A nanobody at an exposed strand edge of holo-[acyl-carrier-protein] synthase

Holo-[acyl-carrier-protein] synthase, here from an alphaproteobacterium, attaches the phosphopantetheine arm that acyl carrier proteins need. The site studied poses a mixed chemical problem. One target strand offers its backbone for pairing, a neighbouring strand presents a tyrosine beside greasy and acidic side chains, and a nearby helix adds more negative charge. A binder must satisfy exposed backbone, cover hydrophobic surface and respect the acids, all at once. The binder is a nanobody, a single antibody domain with three variable loops (CDRs). All structures and all verdicts on binding below are computed from modelled complexes; none is measured.

Target sequence: MIIGIGTDICEINRIQPGEGFANKILSESEQEVLKAKKNKQVYLAKRFAAKEAISKAFGCGIGSKLSFKDISILNNEAGAPYVEISETAKSKLVDFSSIHISISDEKNYAIAYVIVEKI

Starting binder sequence: QVQLVESGGGLVQAGGSLRLSCAASGFLDGILDMAWYRQAPGKEREWVAAISGRTGHTRYADSVKGRFTISRDNAKNTVYLQMNSLKPEDTAVYYCNVWIQVDKSLQELYWGQGTQVTVSA

In silico complex, binder last:
């Protein structure tokens, strides 16, 4: 059963590529990935849109139950994105069974679409 | 299509030890994380320990750090929780779970049915 849906669209040019914004929205693991990225602004925009979409799908938004740093979006060996949520945040969120996530970008925008299910 | 079976619970005196096992079966490709949780009567379920399926990194809740050790045997698809210096406050049903990438865009969380641990004063 779908318990939440979230989407977010982010204009890439509005993302500040500096360390301050990256420290605010990226986990430590994601900040390590960022170091190797050629286009840091696109990476940040995709993570920002994805984390906003995740928070909307859980029905809580970014805040005390779920912060930006509680969420890591990393890639497996095949290149597919996966979501890690901190154990502390998992204890505060509604019960869930699965997360669907798709992230895409175009010239000027990044978009994320998230479905959360409970079976 | 993933099943998790916990075992190794029981009754033990304070200061004693137990070793919990969580045997996983089914389609186990793409394991991202494996964890132990516990739930005492009348309380919310709380996280205890986790081990990364990718890197083997271990993490612990503050209340168990230094006393509990999580480990795994990939050949047997089994996760262990070694619990030492047990306290009455550790009394709970212990659950394992597995976080799995099952498709390019889909991750799923599977839970076991739990095993009872009782620590007498």
């Amino acid at each position: 059963m779908i318990i939440g849906i979230g989407t977010d669209i982010c204009e890439i040019n509005r993302i500040q590529p500096g360390e301050g914004f990256a420290n605010k929205i990226l986990s430590e693991s994601e900040q390590e990935v960022l170091k190797a990225k050629k286009n840091k602004q696109v990476y940040l925009a995709k993570r920002f849109a994805a984390k906003e979409a995740i928070s909307k799908a859980f029905g809580c938004g970014i805040g005390s139950k779920l912060s930006f740093k509680d969420i890591s979006i990393l890639n497996n060996e095949a290149g597919a994105p996966y979501v890690e949520i901190s154990e502390t945040a998992k204890s505060k969120l509604v019960d869930f069974s699965s997360i669907h996530i798709s992230i895409s970008d175009e010239k000027n925008y990044a978009i994320a679409y998230v479905i959360v299910e409970k079976i | 299509q993933v099943q998790l079976v916990e075992s190794g619970g029981g009754l033990v005196q304070a200061g004693g030890s137990l070793r919990l096992s969580c045997a996983a079966s089914g389609f186990l490709d793409g394991i991202l994380d494996m964890a132990w949780y516990r739930q005492a009567p009348g309380k919310e379920r709380e996280w205890v320990a986790a081990i990364s399926g990718r890197t083997g990194h271990t993490r612990y809740a503050d209340s168990v750090k230094g006393r509990f050790t999580i480990s795994r045997d990939n050949a047997k698809n089994t996760v262990y929780l070694q619990m030492n210096s047990l306290k009455p406050e550790d009394t709970a049903v212990y659950y394992c779970n597995v976080w799995i990438q099952v498709d390019k865009s889909l991750q799923e969380l599977y839970w076991g049915q739990g095993t009872q641990v009782t620590v007498s004063a």

Residues are numbered sequentially along each chain shown. In the starting model, the binder's CDR3 lies along target strand 97–102: S105, Q107 and L109 pair backbone to backbone with target I101, I99 and S97. Binder W99 covers target F96 and I99, while binder L32 and R54 meet target Y82. Around target E87 gather binder Y37, W47 and R59, the last through a salt bridge, with binder D33 also close by. This design is the first parent.

1. The first candidate carries Q101->L + S105->H + Q107->A, all in CDR3. In the parent, the Q101 side chain hydrogen-bonds to the backbone of target P81, and S105 pairs with I101 through backbone alone. Q107 packs against Y82, and its side chain bonds to the backbone of V83. The predicted effect of the trio on binding is strongly negative, and the parent stands. The model finds no dependable placement for the new residues. Alanine is probably too short to replace the packing of Q107, though the three substitutions cannot be separated.

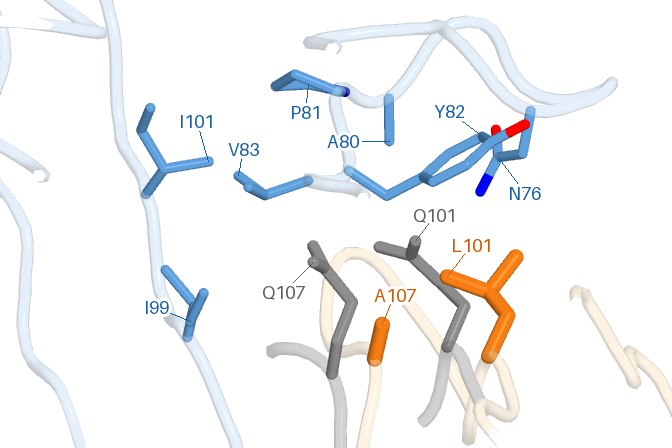
Q101->L and Q107->A near target P81, Y82, V83 and I99, with the old side chains gray, the new ones orange and the target's residues blue. Only one of the repeated predictions is pictured each time, with dashes for its possible hydrogen bonds; the description keeps to bonds found in a majority of the models.

2. The next candidate combines D33->N + W99->Y + L109->S. D33, in CDR1, sits near target E87, a meeting of like charges. W99 packs on F96 and I99 and hydrogen-bonds to the backbone of V83; L109 pairs with S97 through backbone. Our model estimated that this combination greatly diminished binding, so the parent is kept. No trustworthy pose emerges. One plausible factor is that tyrosine offers less aromatic surface than tryptophan.

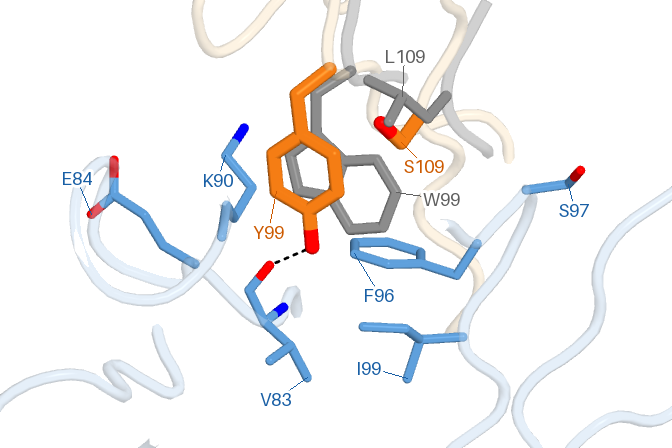
W99->Y and L109->S beside target V83, F96, S97 and I99.

3. Here the substitutions are R54->N + Q101->Y. R54, in CDR2, both packs on and hydrogen-bonds to target Y82, while Q101 holds the backbone of P81. On the matter of this pair, predicted binding suffers, and the parent is unchanged. The modelled contacts are too uncertain to read. Asparagine is shorter than arginine and uncharged, so it may not keep the hold on Y82; the share owed to Q101->Y is unknown.

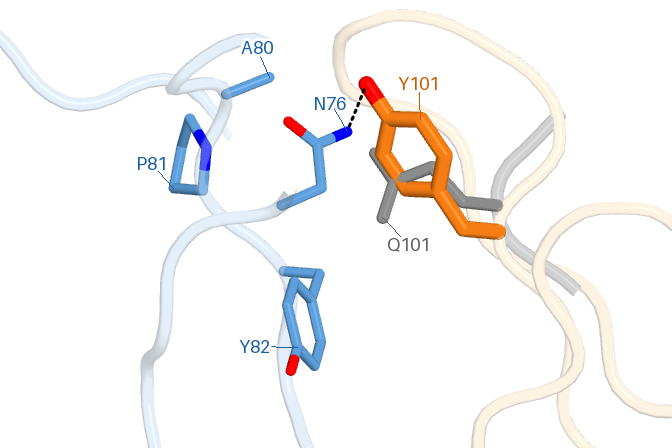
Q101->Y beside target N76, A80, P81 and Y82.

4. This candidate has S105->Y + E108->H + L109->H. S105 and L109 pair with target I101 and S97 through backbone, and E108 packs on S98. The trio is predicted to render the binder less potent at binding the target, and the parent remains. The new residues cannot be placed with assurance. Since two of the old residues act through backbone, their contacts do not reveal which new side chain does the harm.

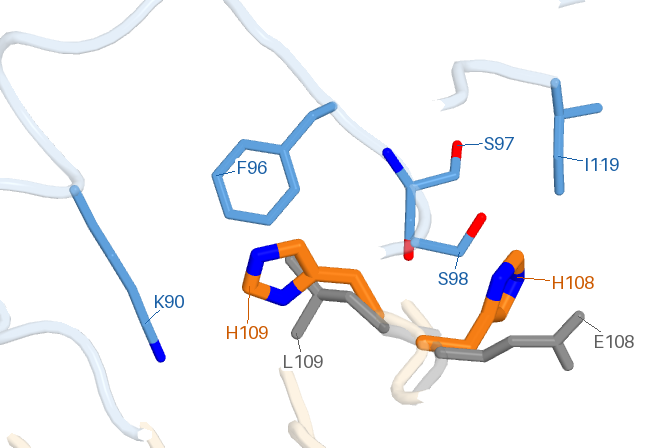
E108->H and L109->H near target F96, S97 and S98.

5. The substitutions are L106->N + Q107->N + L109->F. L106 packs on target H100. Q107 touches Y82, bonds through its side chain to the backbone of V83 and pairs with I99; L109 pairs with S97. The predicted effect on binding is negative, and large, so the parent stays. The modelled interface is unreliable. Asparagine at 107 keeps the amide on a shorter side chain, which may cost it reach, but its two companions may matter as much.

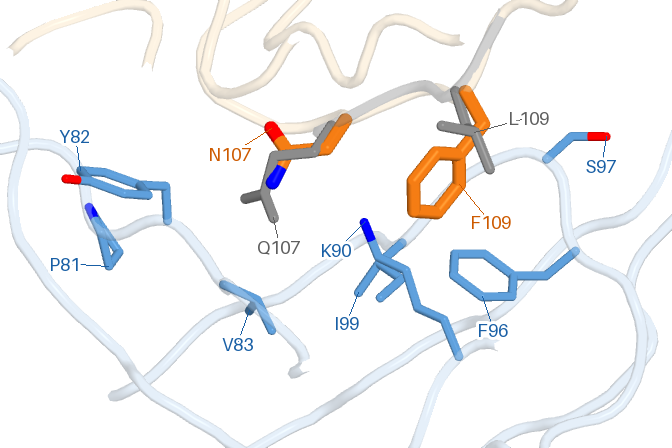
Q107->N and L109->F laid onto the parent's pose, near target Y82, V83, F96 and I99.

6. Next come Q101->N + L106->E + L109->A. Their parent residues respectively bond to the backbone of target P81, pack on H100, and pair with the backbone of S97. Our model estimated that the trio diminished binding by a wide margin, and the parent holds its place. Again no clear pose is available. At 101, the shorter asparagine may not reach as glutamine does, although the other two substitutions could contribute.

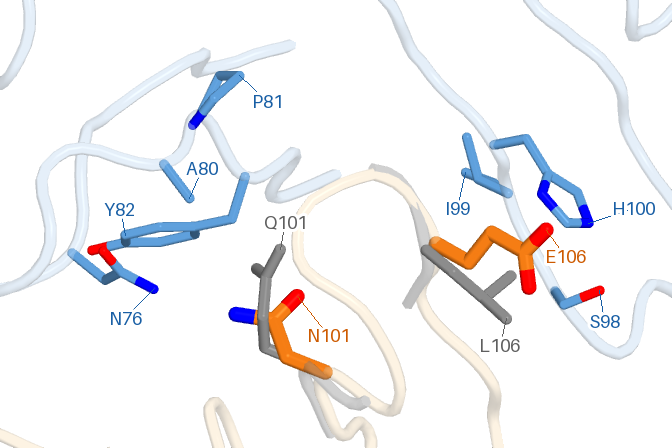
Q101->N and L106->E laid onto the parent's pose, near target P81, Y82 and H100.

7. This candidate joins D33->T + S105->H + L106->T. D33 lies near the like-charged E87, S105 pairs with target I101 through backbone, and L106 packs on H100. On the matter of this trio, predicted binding improves, and all three substitutions pass into the new parent. T33 only grazes E84 and E87. H105 keeps the backbone pairing, and T106 adds a hydrogen bond to H100 while still packing there. Elsewhere, binder A50 now packs on E87 and L109 on F96. Relief of charge repulsion at 33 is a likely contributor, not an isolated cause.

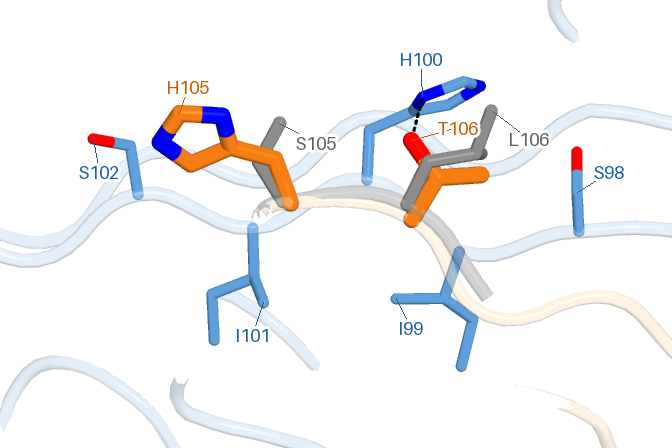
S105->H and L106->T beside target I99, H100 and I101.

8. From this parent, the candidate takes W99->D + T106->D + L109->M. W99 covers target F96 and I99 and bonds to the backbone of V83; T106 bonds to and packs on H100; L109 packs on F96 and pairs with S97. The trio is predicted to render the binder far less potent at binding the target, so the parent is retained. The new contacts cannot be trusted. Aspartate at 99 would surrender the aromatic surface, a probable part of the loss.

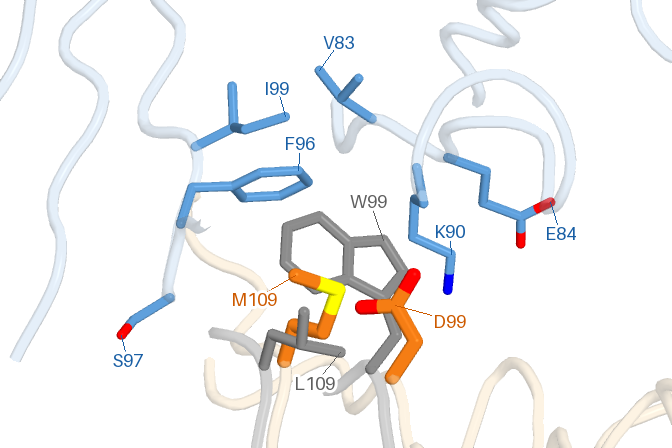
W99->D and L109->M near target V83, F96, S97 and I99.

9. The pair is T33->V + T106->S. T33 makes only light contact with target E84 and E87, while T106 both hydrogen-bonds to and packs on H100. The predicted effect on binding is strongly negative, and the parent is not replaced. The model gives no settled arrangement. Both changes are small, and serine even keeps a hydroxyl, so the parent's contacts do not explain so large a fall.

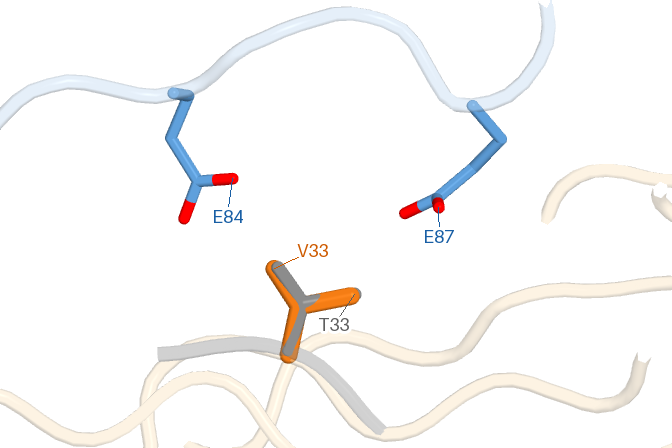
T33->V laid onto the parent's pose, near target E84 and E87.

10. The substitutions are L32->T + Q101->R + H105->T. L32 packs on target Y82; Q101 also packs there and bonds to the backbone of P81; H105 pairs with I101 through backbone. Our model estimated that the trio greatly diminished binding, leaving the parent in place. Contacts in the new model are indistinct. Threonine is smaller and more polar than leucine, so weaker packing on Y82 is a reasonable suspicion, with the other two changes unresolved.

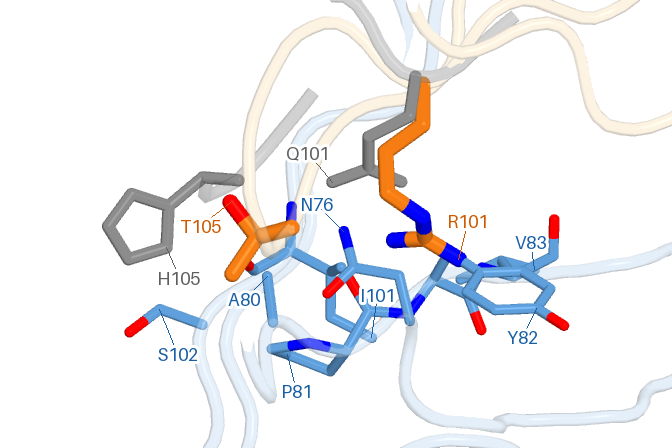
Q101->R and H105->T laid onto the parent's pose, near target P81, Y82 and I101.

11. This candidate has W99->F + L109->T. W99 packs on target F96 and I99 and its side chain bonds to the backbone of V83; L109 packs on F96 and pairs with S97. On the matter of this pair, predicted binding suffers badly, and the parent continues. The pose is not well defined. Phenylalanine remains aromatic but has no polar group to replace tryptophan's hydrogen bond, which may explain part of the drop.

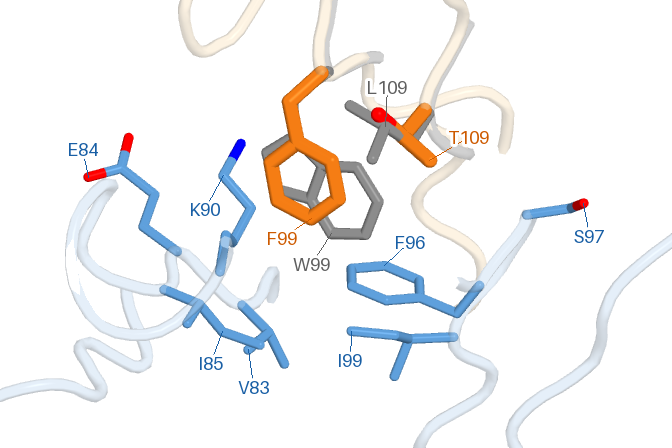
W99->F and L109->T near target V83, F96, S97 and I99.

12. Now the trio is Q101->W + E108->T + L109->T. Q101 bonds to the backbone of target P81 and packs on Y82, E108 packs on S98, and L109 packs on F96 while pairing with S97. The candidate is predicted to be much less potent at binding the target, and the parent survives. No firm contacts can be assigned. Threonine is less greasy than leucine and may cover F96 less well, but the trio does not isolate that effect.

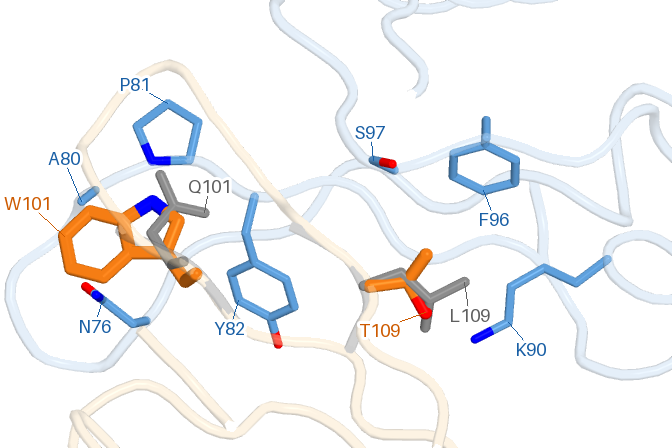
Q101->W and L109->T near target P81, Y82, F96 and S97.

13. The candidate combines L32->I + H57->E + K104->P, in CDR1, CDR2 and CDR3. L32 packs on target Y82, H57 has no steady target contact, and K104 packs on A80. The predicted effect on binding is positive, and large; all three substitutions enter the new parent. I32 packs on both Y82 and E84, E57 still touches nothing steadily, and P104 makes light contact with A80 and P81. Q101 gains a hydrogen bond to N76. These shifts are modest and do not account for the size of the gain.

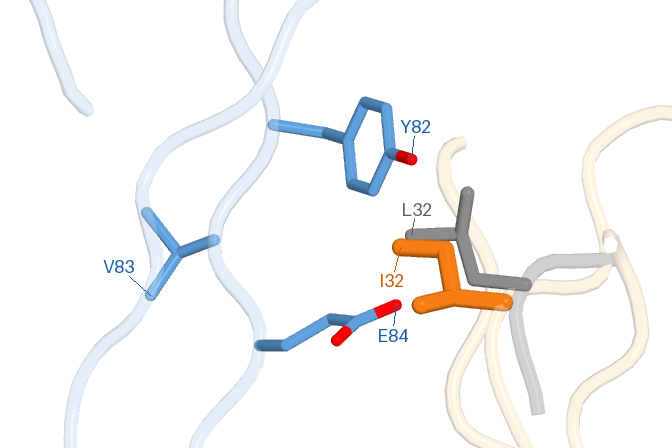
L32->I beside target Y82, V83 and E84.

14. Here T33->V + Q101->N + P104->E are tried. T33 grazes target E87, Q101 bonds to N76 and to the backbone of P81, and P104 lightly touches A80 and P81. Our model estimated that the trio diminished binding severely, so the parent is kept. The binder moves to a different pose: V33 packs on target I2 and I115, while N101 and E104 lose steady contact. Asparagine's shorter reach may loosen the original hold, though the shift involves all three changes.

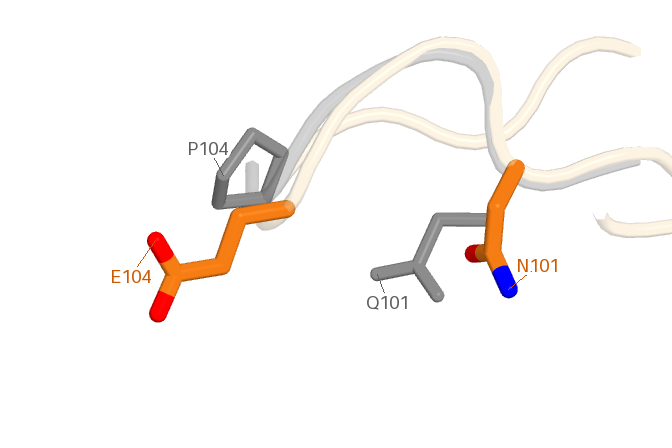
Q101->N and P104->E with the old binder laid onto the new pose, where no target residue is close enough to be drawn.

15. This pair is Q107->L + E108->R. Q107 packs on target Y82, V83 and I99, bonds through its side chain to the backbone of V83, and pairs with I99 through backbone; E108 packs on S98. On the matter of this pair, predicted binding improves, and both substitutions join the parent. L107 keeps the backbone pairing and packs on V83 and I99, while R108 only skims S97 and S98. W99 now reaches I85; Q101 packs on P81 and Y82 but loses its bonds to N76 and the P81 backbone. Greasy leucine probably suits V83 and I99.

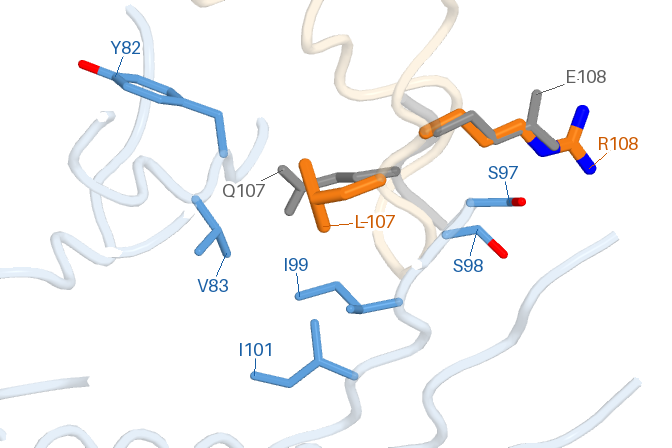
Q107->L and E108->R near target V83, S98 and I99.

16. The candidate carries I32->W + L107->Q, the second restoring an earlier residue. I32 packs on target Y82 and E84; L107 packs on V83 and I99 and pairs with I99. The pair is predicted to render the binder less potent at binding the target, and the parent stands. W32 finds no steady contact. Q107 regains its bond to the V83 backbone, and Q101 its bonds to N76 and the P81 backbone, yet R54 no longer packs on Y82, nor W99 on I85. Tryptophan's bulk may fit poorly at 32; the added hydrogen bonds do not compensate.

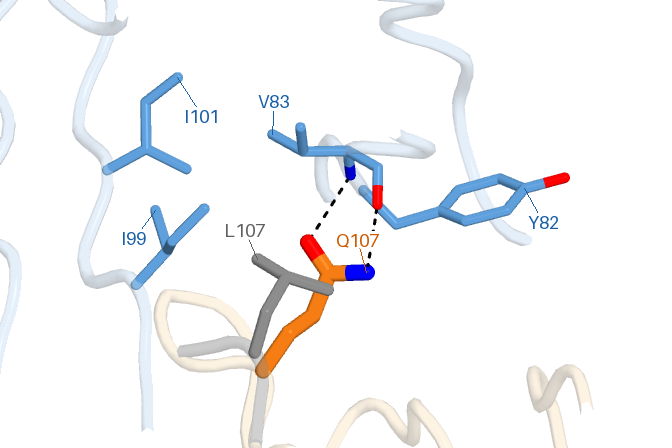
L107->Q beside target Y82, V83 and I99.

17. The trio is Q101->V + T106->V + L107->S. Q101 packs on target P81 and Y82 and bonds to the backbone of V83, T106 bonds to and packs on H100, and L107 packs on V83 and I99 while pairing with I99. The predicted effect on binding is negative, and the parent is retained. V101 touches only Y82, V106 packs on H100 without the hydrogen bond, and S107 keeps only its backbone pairing. W99 also loses I85. The valines cannot make side-chain hydrogen bonds, a likely part of the cost.

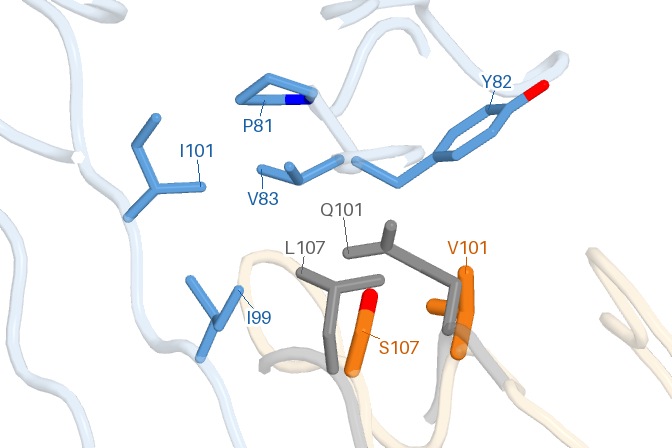
Q101->V and L107->S near target P81, Y82, V83 and I99.

The best design overall is the candidate of paragraph 15, predicted to bind far better than the start. It carries L32->I + D33->T + H57->E + K104->P + S105->H + L106->T + Q107->L + E108->R.

Final binder sequence: QVQLVESGGGLVQAGGSLRLSCAASGFLDGIITMAWYRQAPGKEREWVAAISGRTGETRYADSVKGRFTISRDNAKNTVYLQMNSLKPEDTAVYYCNVWIQVDPHTLRLYWGQGTQVTVSA

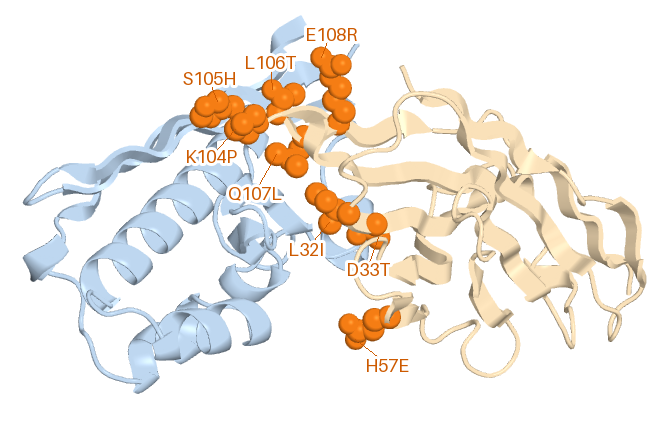
The whole final complex, with the target pale blue, the binder pale orange and the side chains that differ from the start shown as orange spheres.

What does this target want from a binder? The predictions favor a CDR3 that pairs its backbone with target S97, I99 and I101, using binder positions 109, 107 and 105. Around that pairing, they favor tryptophan at 99 for F96, I99 and the V83 backbone; tyrosine, phenylalanine and aspartate all fared worse, though always alongside a change at 109. Leucine at 109, which covers F96, was likewise never bettered, but never tested alone. At 107 a greasy side chain long enough to cover V83 and I99 looks best, with alanine, asparagine and serine poorer in combination.

Position 101 favors glutamine, which can both pack and hydrogen-bond near P81 and Y82; six other residues did worse there, always in company. Threonine at 106 suits H100 by bonding and packing together. Isoleucine at 32 and arginine at 54 serve Y82. Near E87, the predictions favor uncharged threonine at 33 and the positive charge of R59, while binder R45 forms a salt bridge with target D95 in the final model. Things to avoid, with the doubt that combined edits leave, are acids at 33, 99 and 106, short side chains at 107, and tryptophan at 32.